# Mutating a nanobody against a Pseudomonas DUF3304 protein

Target, a DUF3304 domain-containing protein from Pseudomonas (possibly a single domain): MYLVITHWDIALPTVNVHYSKAGRDEFRYIWNVQDRIYKGGMLPGGGAMDNGVLFPDDEFFMEFSWWSNKGGRNHCISITPKWPNTDIYLDADGNIDMRKESGTDADRLKECQWDLAKP

Starting nanobody: QVQLVESGGGSVQAGGSLRLSCAASGSISSFGTMAWFRQAPGKGREGVAVISGRTYYADAVKGRFTISQDNAKNTLYLQMNSLKPEDTAMYYCAANLNENVSRVAFYKEFYEYWGQGTQVTVSS

The two are predicted to dock like this:
């Protein structure tokens, strides 16, 4: 408990996205964490990582969106990070692997909430 | 390669109208998402209107601006009516190959193809 407590004093919860080595595309991505936007790319066998916050309030939000560099549709999830890690595994096609054995924390994920249809 | 070229900018009095055009050329025959952004002096580039199957607008331009697309000519349009001085900005055409119906489509970071911009100036 001492080592865990000591690390918790300075460590934020992490959210990790793992992209299959069997993938064929580069996925470009955006994190939106409390309206702070970060972009990047993940190659097959790579991934993406960001942090949650220590004391989230009911307005906390964390969204991850990704798309293939070759076209298709945008993917997006809203994430409720868990301590100490939340893990998300993407298959070769960039879809979330929802199987129990994948290691994806499916209970922490939901569809992104949007209001683009509002005139 | 892919090129986006805006045209139709200019100076107009408040209450006037302008129509911007964006011609897309190159090896890509269609984009999943296209948008107009604008940047006023000293400010960040902000999303104005998005087309990705449906059309979406920033609150500041709803009811005044209309985004449309001519698939046969691969051209994006922005009809701007009831222009106000605060609409003064450089207007940019932007595109991504992917469809996007989320608020991410209003983020400049989503777009991978950009035009050079066309200036719109609205005098009071």
């Amino acid at each position: 408990m001492y080592l865990v407590i000591t690390h918790w004093d300075i460590a934020l919860p992490t959210v990790n996205v793992h992209y299959s080595k069997a993938g064929r595309d580069e996925f470009r991505y955006i994190w939106n964490v409390q309206d702070r936007i970060y972009k990047g790319g993940m190659l097959p066998g790579g991934g993406a990582m960001d942090n949650g916050v220590l004391f989230p309030d009911d307005e906390f939000f964390m969204e991850f969106s990704w798309w293939s560099n070759k076209g298709g549709r945008n993917h997006c999830i809203s994430i409720t990070p868990k301590w100490p890690n939340t893990d998300i595994y993407l298959d070769a096609d960039g879809n979330i692997d929802m199987r129990k054995e994948s290691g994806t924390d499916a209970d922490r994920l939901k569809e992104c909430q949007w209001d683009l249809a509002k005139p | 390669q892919v090129q986006l070229v805006e045209s139709g900018g200019g100076s107009v009095q408040a209450g006037g109208s302008l129509r911007l055009s964006c011609a897309a050329s190159g090896s890509i025959s269609s984009f999943g998402t296209m948008a107009w952004f604008r940047q006023a002096p000293g400010k960040g580039r902000e999303g104005v209107a998005v087309i990705s199957g449906r059309t979406y607008y920033a609150d500041a331009v709803k009811g005044r601006f209309t985004i449309s697309q001519d698939n046969a000519k691969n051209t994006l349009y922005l009809q701007m009516n009831s222009l106000k001085p605060e609409d003064t900005a450089m207007y940019y055409c932007a595109a991504n190959l992917n469809e996007n119906v989320s608020r991410v489509a209003f983020y400049k970071e989503f777009y991978e193809y950009w035009g050079q911009g066309t200036q719109v100036t609205v005098s009071s």

The site spans target strands carrying Ile30, Asn32, Ile37, Lys39, Glu63 and Trp67, a loop from Lys70 to Asn74, and another bearing Trp114 and Leu116. The nanobody meets it with CDR3 and with Tyr56 of CDR2.

All structures and outcomes here are model predictions, not experimental results. Numbering is sequential along each chain, following no antibody scheme. Each step mutates the parent sequence, the best nanobody so far, and mutations lie in CDR3 unless noted.

## Step 1

Proline goes in place of Arg103, tyrosine in place of Phe106 and aspartate in place of Glu112. The originals respectively form a salt bridge with target Glu63, touch Leu116 and hydrogen-bond to Trp67.

Predicted affinity is lower. Pro103 meets target Cys76, Cys112 and Trp114, and Tyr106 adds Asp115, but Asp112 only grazes Trp67. The extra packing probably cannot repay two lost polar links.

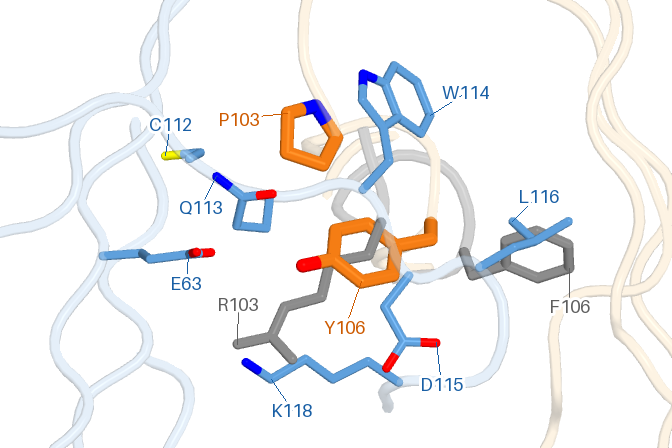
Proline at 103 and tyrosine at 106 (orange, old side chains gray), with target Glu63, Trp114 and Leu116 (blue). In every panel, a dashed line is a polar contact in that particular model; the discussion ignores those that don't recur across predictions.

## Step 2

Leucine goes in place of Asn98, which rests on target Trp67 and hydrogen-bonds to the Gly71 and Gly72 backbone. Asparagine goes in place of Arg103, the partner of target Glu63.

The variant is expected to be a weaker binder. Asn103 bonds to target Ser65 and Asn74, but the salt bridge disappears, as do the loop hydrogen bonds of binder residues 98 to 100. Either loss could be responsible.

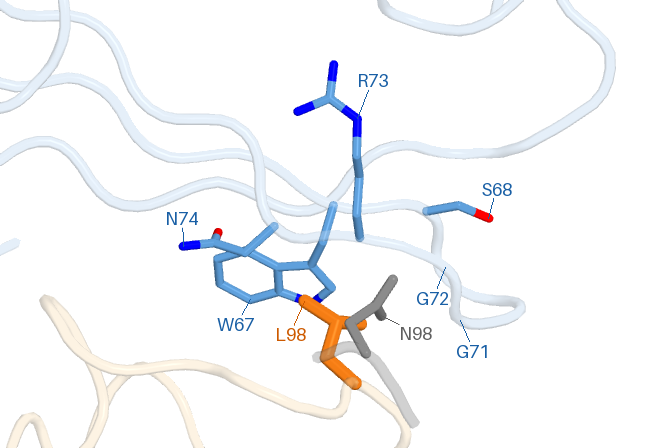
Leucine at 98, with target Trp67, Gly71 and Asn74.

## Step 3

This step puts valine in place of CDR2's Tyr56, which touches target Leu116, serine in place of loop-bonded Asn98, and asparagine in place of Glu112, which bonds to target Trp67.

Predicted affinity falls. Val56 retains its contact, but Ser98 bonds to target Ser68 instead of the glycines, and Asn112 loses Trp67. Serine may be too short to substitute for asparagine.

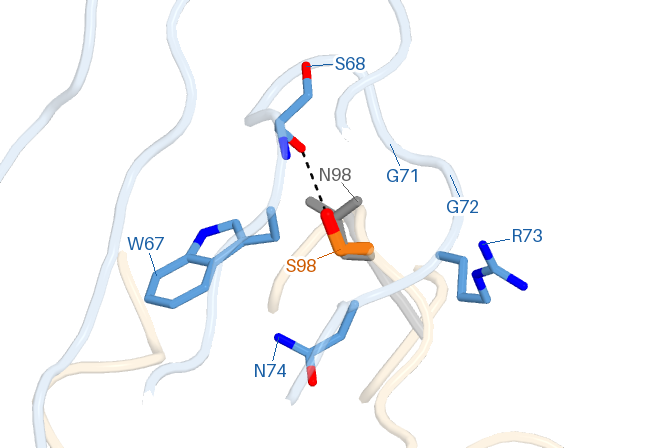
Serine at 98, with target Trp67, Ser68 and Gly72.

## Step 4

Threonine in place of Tyr56 and alanine in place of Phe106 alter two contacts with target Leu116. Isoleucine goes in place of Asn98, against the target's glycines.

A weaker binder is expected. Both smaller residues still reach Leu116, and Ile98 lies along target Gly71 to Asn74 without hydrogen bonds. Nonpolar contact seems a poor substitute, though the smaller side chains may also cost something.

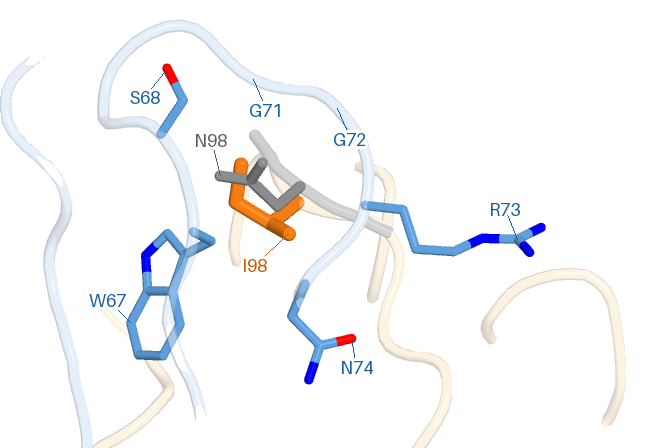
Isoleucine at 98, with target Trp67 and Gly71 to Asn74.

## Step 5

Glutamine goes in place of Tyr107, leucine in place of Glu109 and glycine in place of Phe110. Between them, the originals cover target Ile30, Asn32, Ile37, Lys39 and Trp67.

Predicted affinity is far lower, and no reliable binding arrangement emerges. Removing two aromatic rings plausibly uncovers the hydrophobic strand surface.

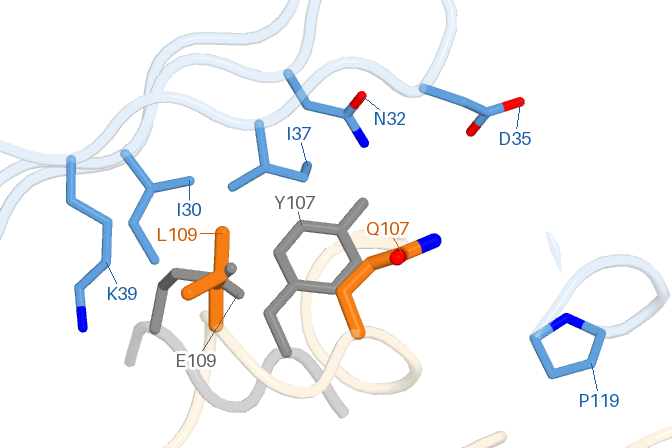
Glutamine at 107 and leucine at 109, with target Ile30, Ile37 and Lys39.

## Step 6

Threonine goes in place of Leu97, which leans on target Lys70, and isoleucine in place of Val104, which skims target Ile30, Ser65 and Trp67.

The pair lowers predicted affinity. Ile104 settles against target Ile30 and Ser65, while Thr97 loses Lys70 and binder Tyr107 leaves Ile30. The losses may outweigh the gain, but neither mutation is isolated.

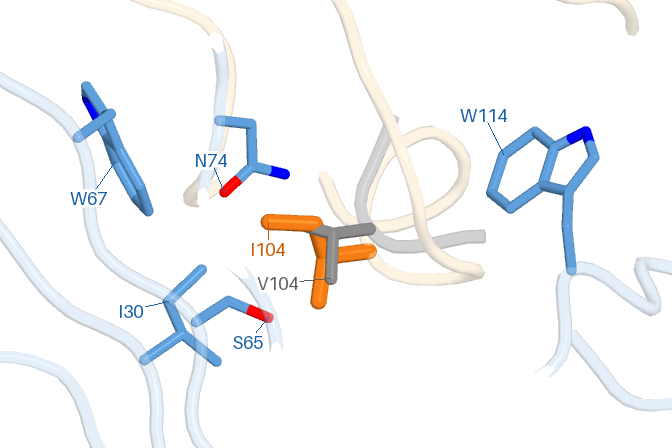
Isoleucine at 104, with target Ile30, Ser65 and Trp67.

## Step 7

Lysine goes in place of CDR2's Arg54, which has no stable contact, and serine in place of Asn100, which bonds to target Asn74. Isoleucine goes in place of Val101, which brushes target Trp114 and Leu116.

This variant is expected to be a stronger binder and becomes the parent sequence. Ile101 lies against target Arg73, Asn74 and His75 and gains backbone hydrogen bonds. That fit may explain the gain, since Lys54 and Ser100 make little or no contact.

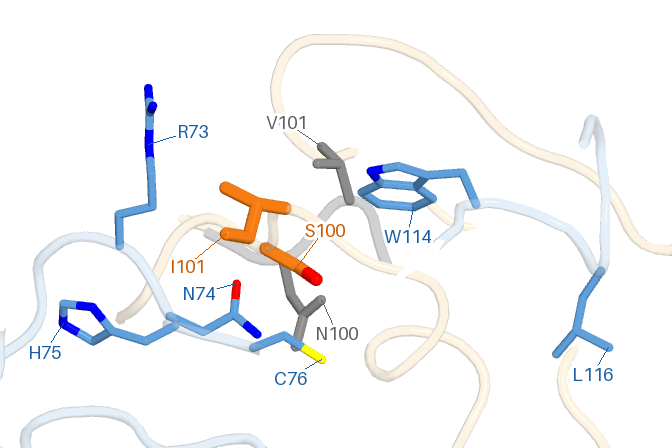
Serine at 100 and isoleucine at 101, with target Arg73, Asn74 and His75.

## Step 8

Glutamine goes in place of Asn96, which grazes target Trp67, and isoleucine in place of Val104, now resting on target Ser65.

Predicted affinity is higher, and both mutations are kept. Gln96 stays peripheral, while Ile104 spans target Ile30, Ser65, Trp67 and Asn74, probably filling space better. The same isoleucine appears in step 6, so the accompanying residues evidently matter.

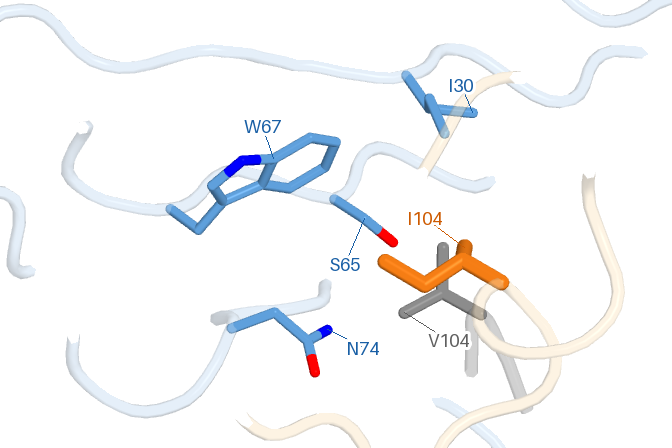
Isoleucine at 104, with target Ile30, Ser65, Trp67 and Asn74.

## Step 9

Aspartate goes in place of both Gly53, away from the interface in CDR2, and Glu112, now just brushing target Arg28. Leucine goes in place of Glu109, which touches target Ile30, Ile37 and Lys39.

A stronger binder is expected, and all three enter the parent sequence. Leu109 covers target Ile37 to Lys39, with a backbone hydrogen bond to Lys39, and Asp112 forms a salt bridge with that lysine. Hydrophobic surface and charge each seem better matched. Asp53 finds no lasting partner.

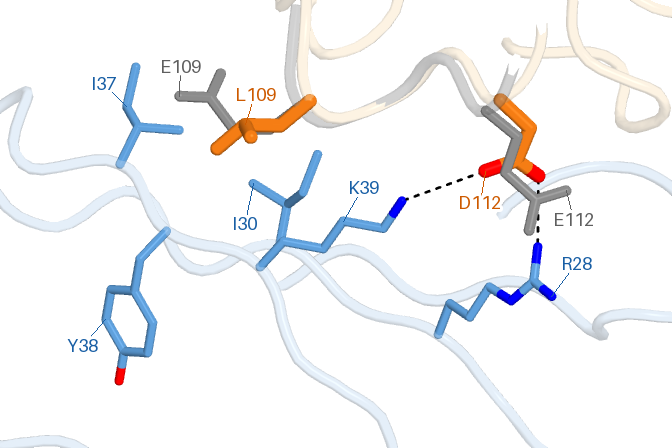
Leucine at 109 and aspartate at 112, with target Ile37, Tyr38 and Lys39.

## Step 10

Tyrosine goes in place of Leu97, proline in place of Glu99 and arginine in place of Ile101. The originals line target Lys70 to Asn74, with Glu99 supplying backbone hydrogen bonds and a salt bridge to Arg73.

Predicted affinity drops sharply, leaving the pose uncertain. Proline lacks a backbone NH for such pairing, and arginine may repel target Arg73.

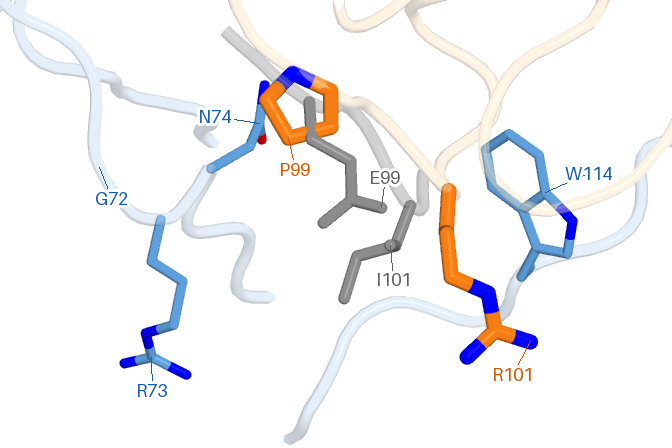
Proline at 99 and arginine at 101, with target Gly72, Arg73 and Asn74.

## Step 11

Histidine in place of Arg103 and glutamate in place of Asp112 change the salt-bridge partners of target Glu63 and Lys39.

The result is expected to be a much weaker binder, with no dependable pose. Shorter, mostly neutral histidine probably cannot hold Glu63, and the longer acid may also fit poorly.

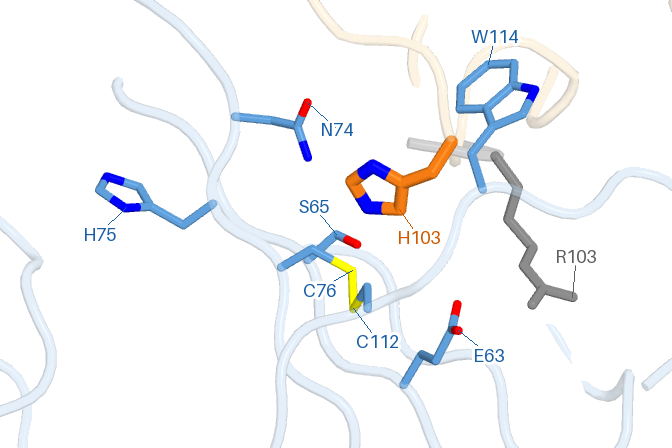
Histidine at 103, overlaid on the parent's pose, with target Glu63 and Trp114.

## Step 12

Alanine goes in place of Ser100, tyrosine in place of Arg103 and glycine in place of Phe110. The originals engage target Asn74, Glu63 and Trp67 respectively.

Predicted affinity is much lower, and the nanobody cannot be placed reliably. Losing a hydroxyl, a charge and an aromatic contact together is the likely cause.

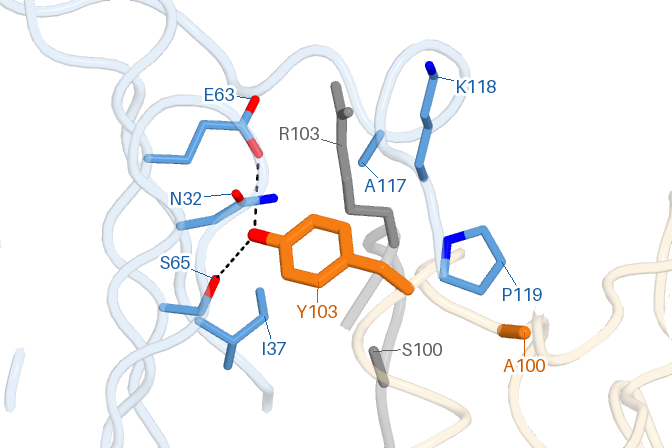
Alanine at 100 and tyrosine at 103, with target Glu63 and Ser65.

## Step 13

Aspartate in place of Asn98 and alanine in place of Ser100 alter two residues hydrogen-bonded to the target loop. Leucine goes in place of Ile104, which spans target Ile30 and Asn74 along with Ser65 and Trp67.

A far weaker binder is expected. Asp98 and Ala100 hardly reach the target, and Leu104 keeps only Ser65 and Trp67. Aspartate's side chain cannot donate hydrogen bonds to backbone carbonyls, which may loosen the loop.

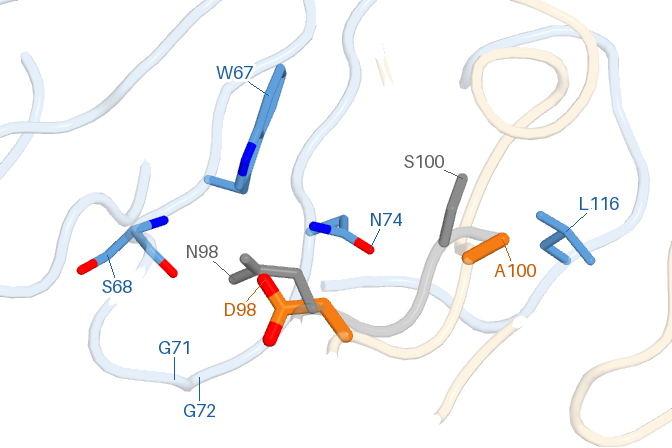
Aspartate at 98 and alanine at 100, with target Trp67, Ser68 and Asn74.

## Step 14

Phenylalanine goes in place of Arg103, asparagine in place of Phe106 and tyrosine in place of Phe110. The arginine pairs with target Glu63, while the rings cover target Trp114, Leu116 and Trp67.

Predicted affinity falls steeply, without a trustworthy structure. The missing positive charge is a likely contributor, perhaps alongside reduced packing at 106.

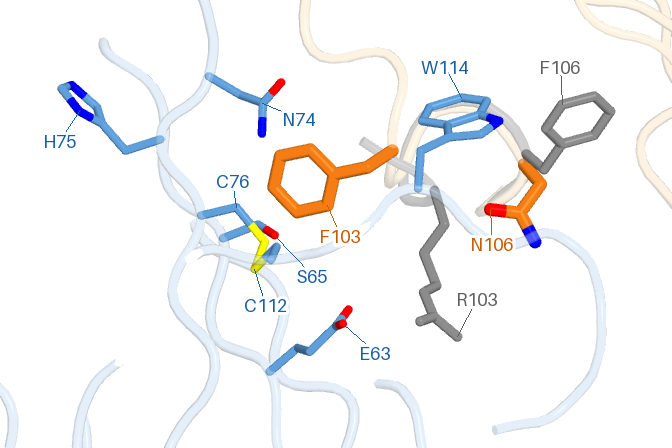
Phenylalanine at 103 and asparagine at 106, overlaid on the parent's pose, with target Glu63 and Trp114.

## Step 15

Isoleucine goes in place of Tyr56, now on target Trp114, and arginine in place of Leu97, on target Lys70 and Gly71. Tyrosine goes in place of Ser102, which bonds to target Asn74 and touches Cys76 and Trp114.

This is expected to be a much weaker binder. Ile56 disengages, Arg97 loses Lys70, and Tyr102 touches Asn74 without the hydrogen bond. Bulk at 102 and like charges near 97 may both hurt.

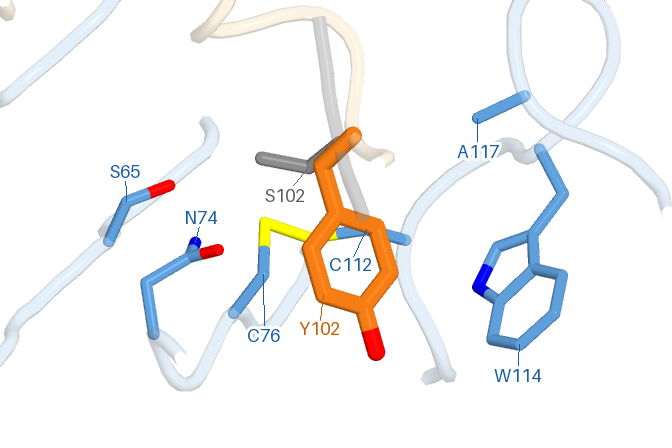
Tyrosine at 102, with target Asn74, Cys76 and Cys112.

## Step 16

Phenylalanine goes in place of Asn98, tyrosine in place of Glu99 and valine in place of Arg103. The originals bond to the target's loop backbone, Arg73 and Glu63.

Predicted affinity is far lower, with no convincing pose. These side chains presumably cannot replace the hydrogen bonds and two salt bridges.

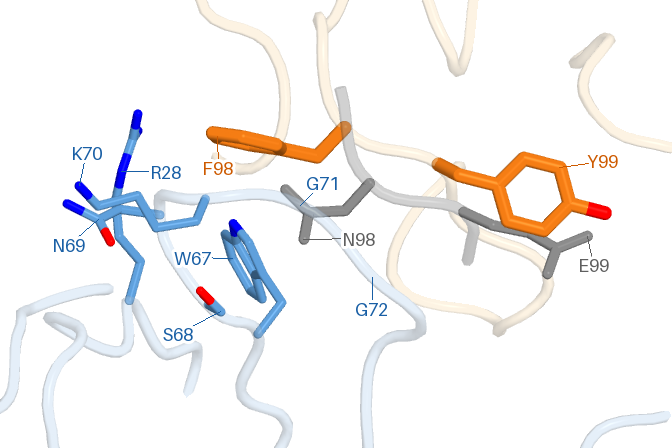
Phenylalanine at 98 and tyrosine at 99, with target Trp67 to Gly72.

## Step 17

Tyrosine goes in place of Ile101, which touches target Arg73. Isoleucine goes in place of Tyr107, which covers target Ile30 and Ile37 and bonds to Asn32.

The exchange greatly lowers predicted affinity. Ile107 retains only Ile37, and although Tyr101 still meets Arg73, binder Glu99 loses its salt bridge there. Position 107 probably needs tyrosine's reach and hydroxyl.

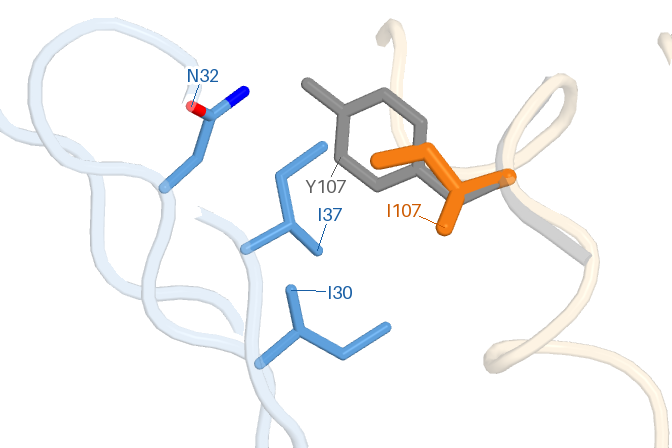
Isoleucine at 107, with target Ile30, Asn32 and Ile37.

## Step 18

Tryptophan goes in place of Tyr56, glutamate in place of Asn98 and tyrosine in place of Phe110. The originals meet target Trp114, the loop backbone and Trp67.

A much weaker binder is expected. Both rings keep their partners, but Glu98 shifts its bonds to target Asn69, Lys70 and Gly71, while binder Ser102 loses its Asn74 bond and Ile104 loses packing. The longer side chain may displace CDR3.

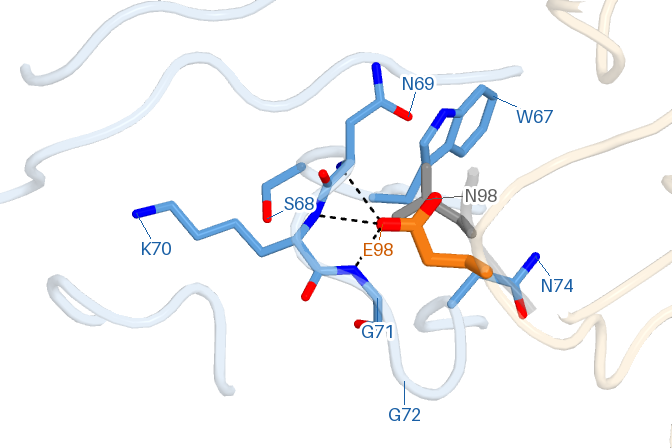
Glutamate at 98, with target Trp67, Asn69, Lys70 and Gly71.

## The final design

The best design combines steps 7, 8 and 9: QVQLVESGGGSVQAGGSLRLSCAASGSISSFGTMAWFRQAPGKGREGVAVISDKTYYADAVKGRFTISQDNAKNTLYLQMNSLKPEDTAMYYCAAQLNESISRIAFYKLFYDYWGQGTQVTVSS

It carries Asp53, Lys54, Gln96, Ser100, Ile101, Ile104, Leu109 and Asp112. Its predicted affinity is far higher than the starting nanobody's, and its interface is modelled with confidence.

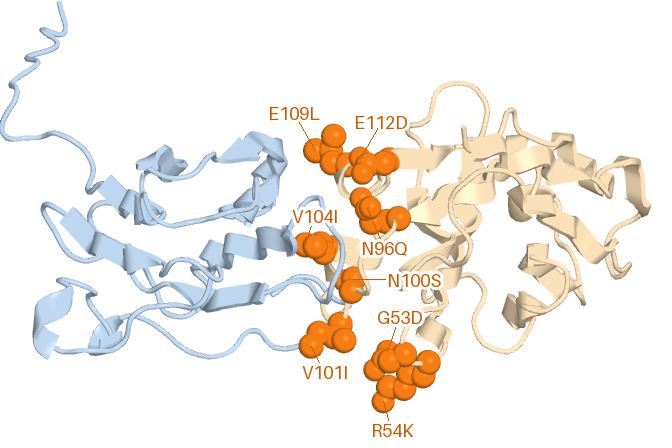
The final complex, target pale blue and binder pale orange, with mutated side chains as orange spheres.

## What this target wants

CDR3 carries the interface, though individual roles are inferred because mutations always come in groups. Along the target's Lys70 to Asn74 loop, the predictions favor hydrogen bonding from binder Asn98, Glu99 and small serines at 100 and 102, beside aliphatic Leu97 and Ile101.

Over the strands, they favor hydrophobic cover from binder Ile104, Tyr107, Leu109 and Phe110, with the tyrosine also bonding to target Asn32. Aromatic Tyr56 and Phe106 cover the target's Trp114 loop. Binder Arg103, Glu99 and Asp112 complement the charges of target Glu63, Arg73 and Lys39.

The predictions argue against replacing Asn98, Arg103, Leu97 or any of those four aromatics, since every such variant fares worse. Above all, they discourage trading a hydrogen bond or salt bridge for extra nonpolar contact.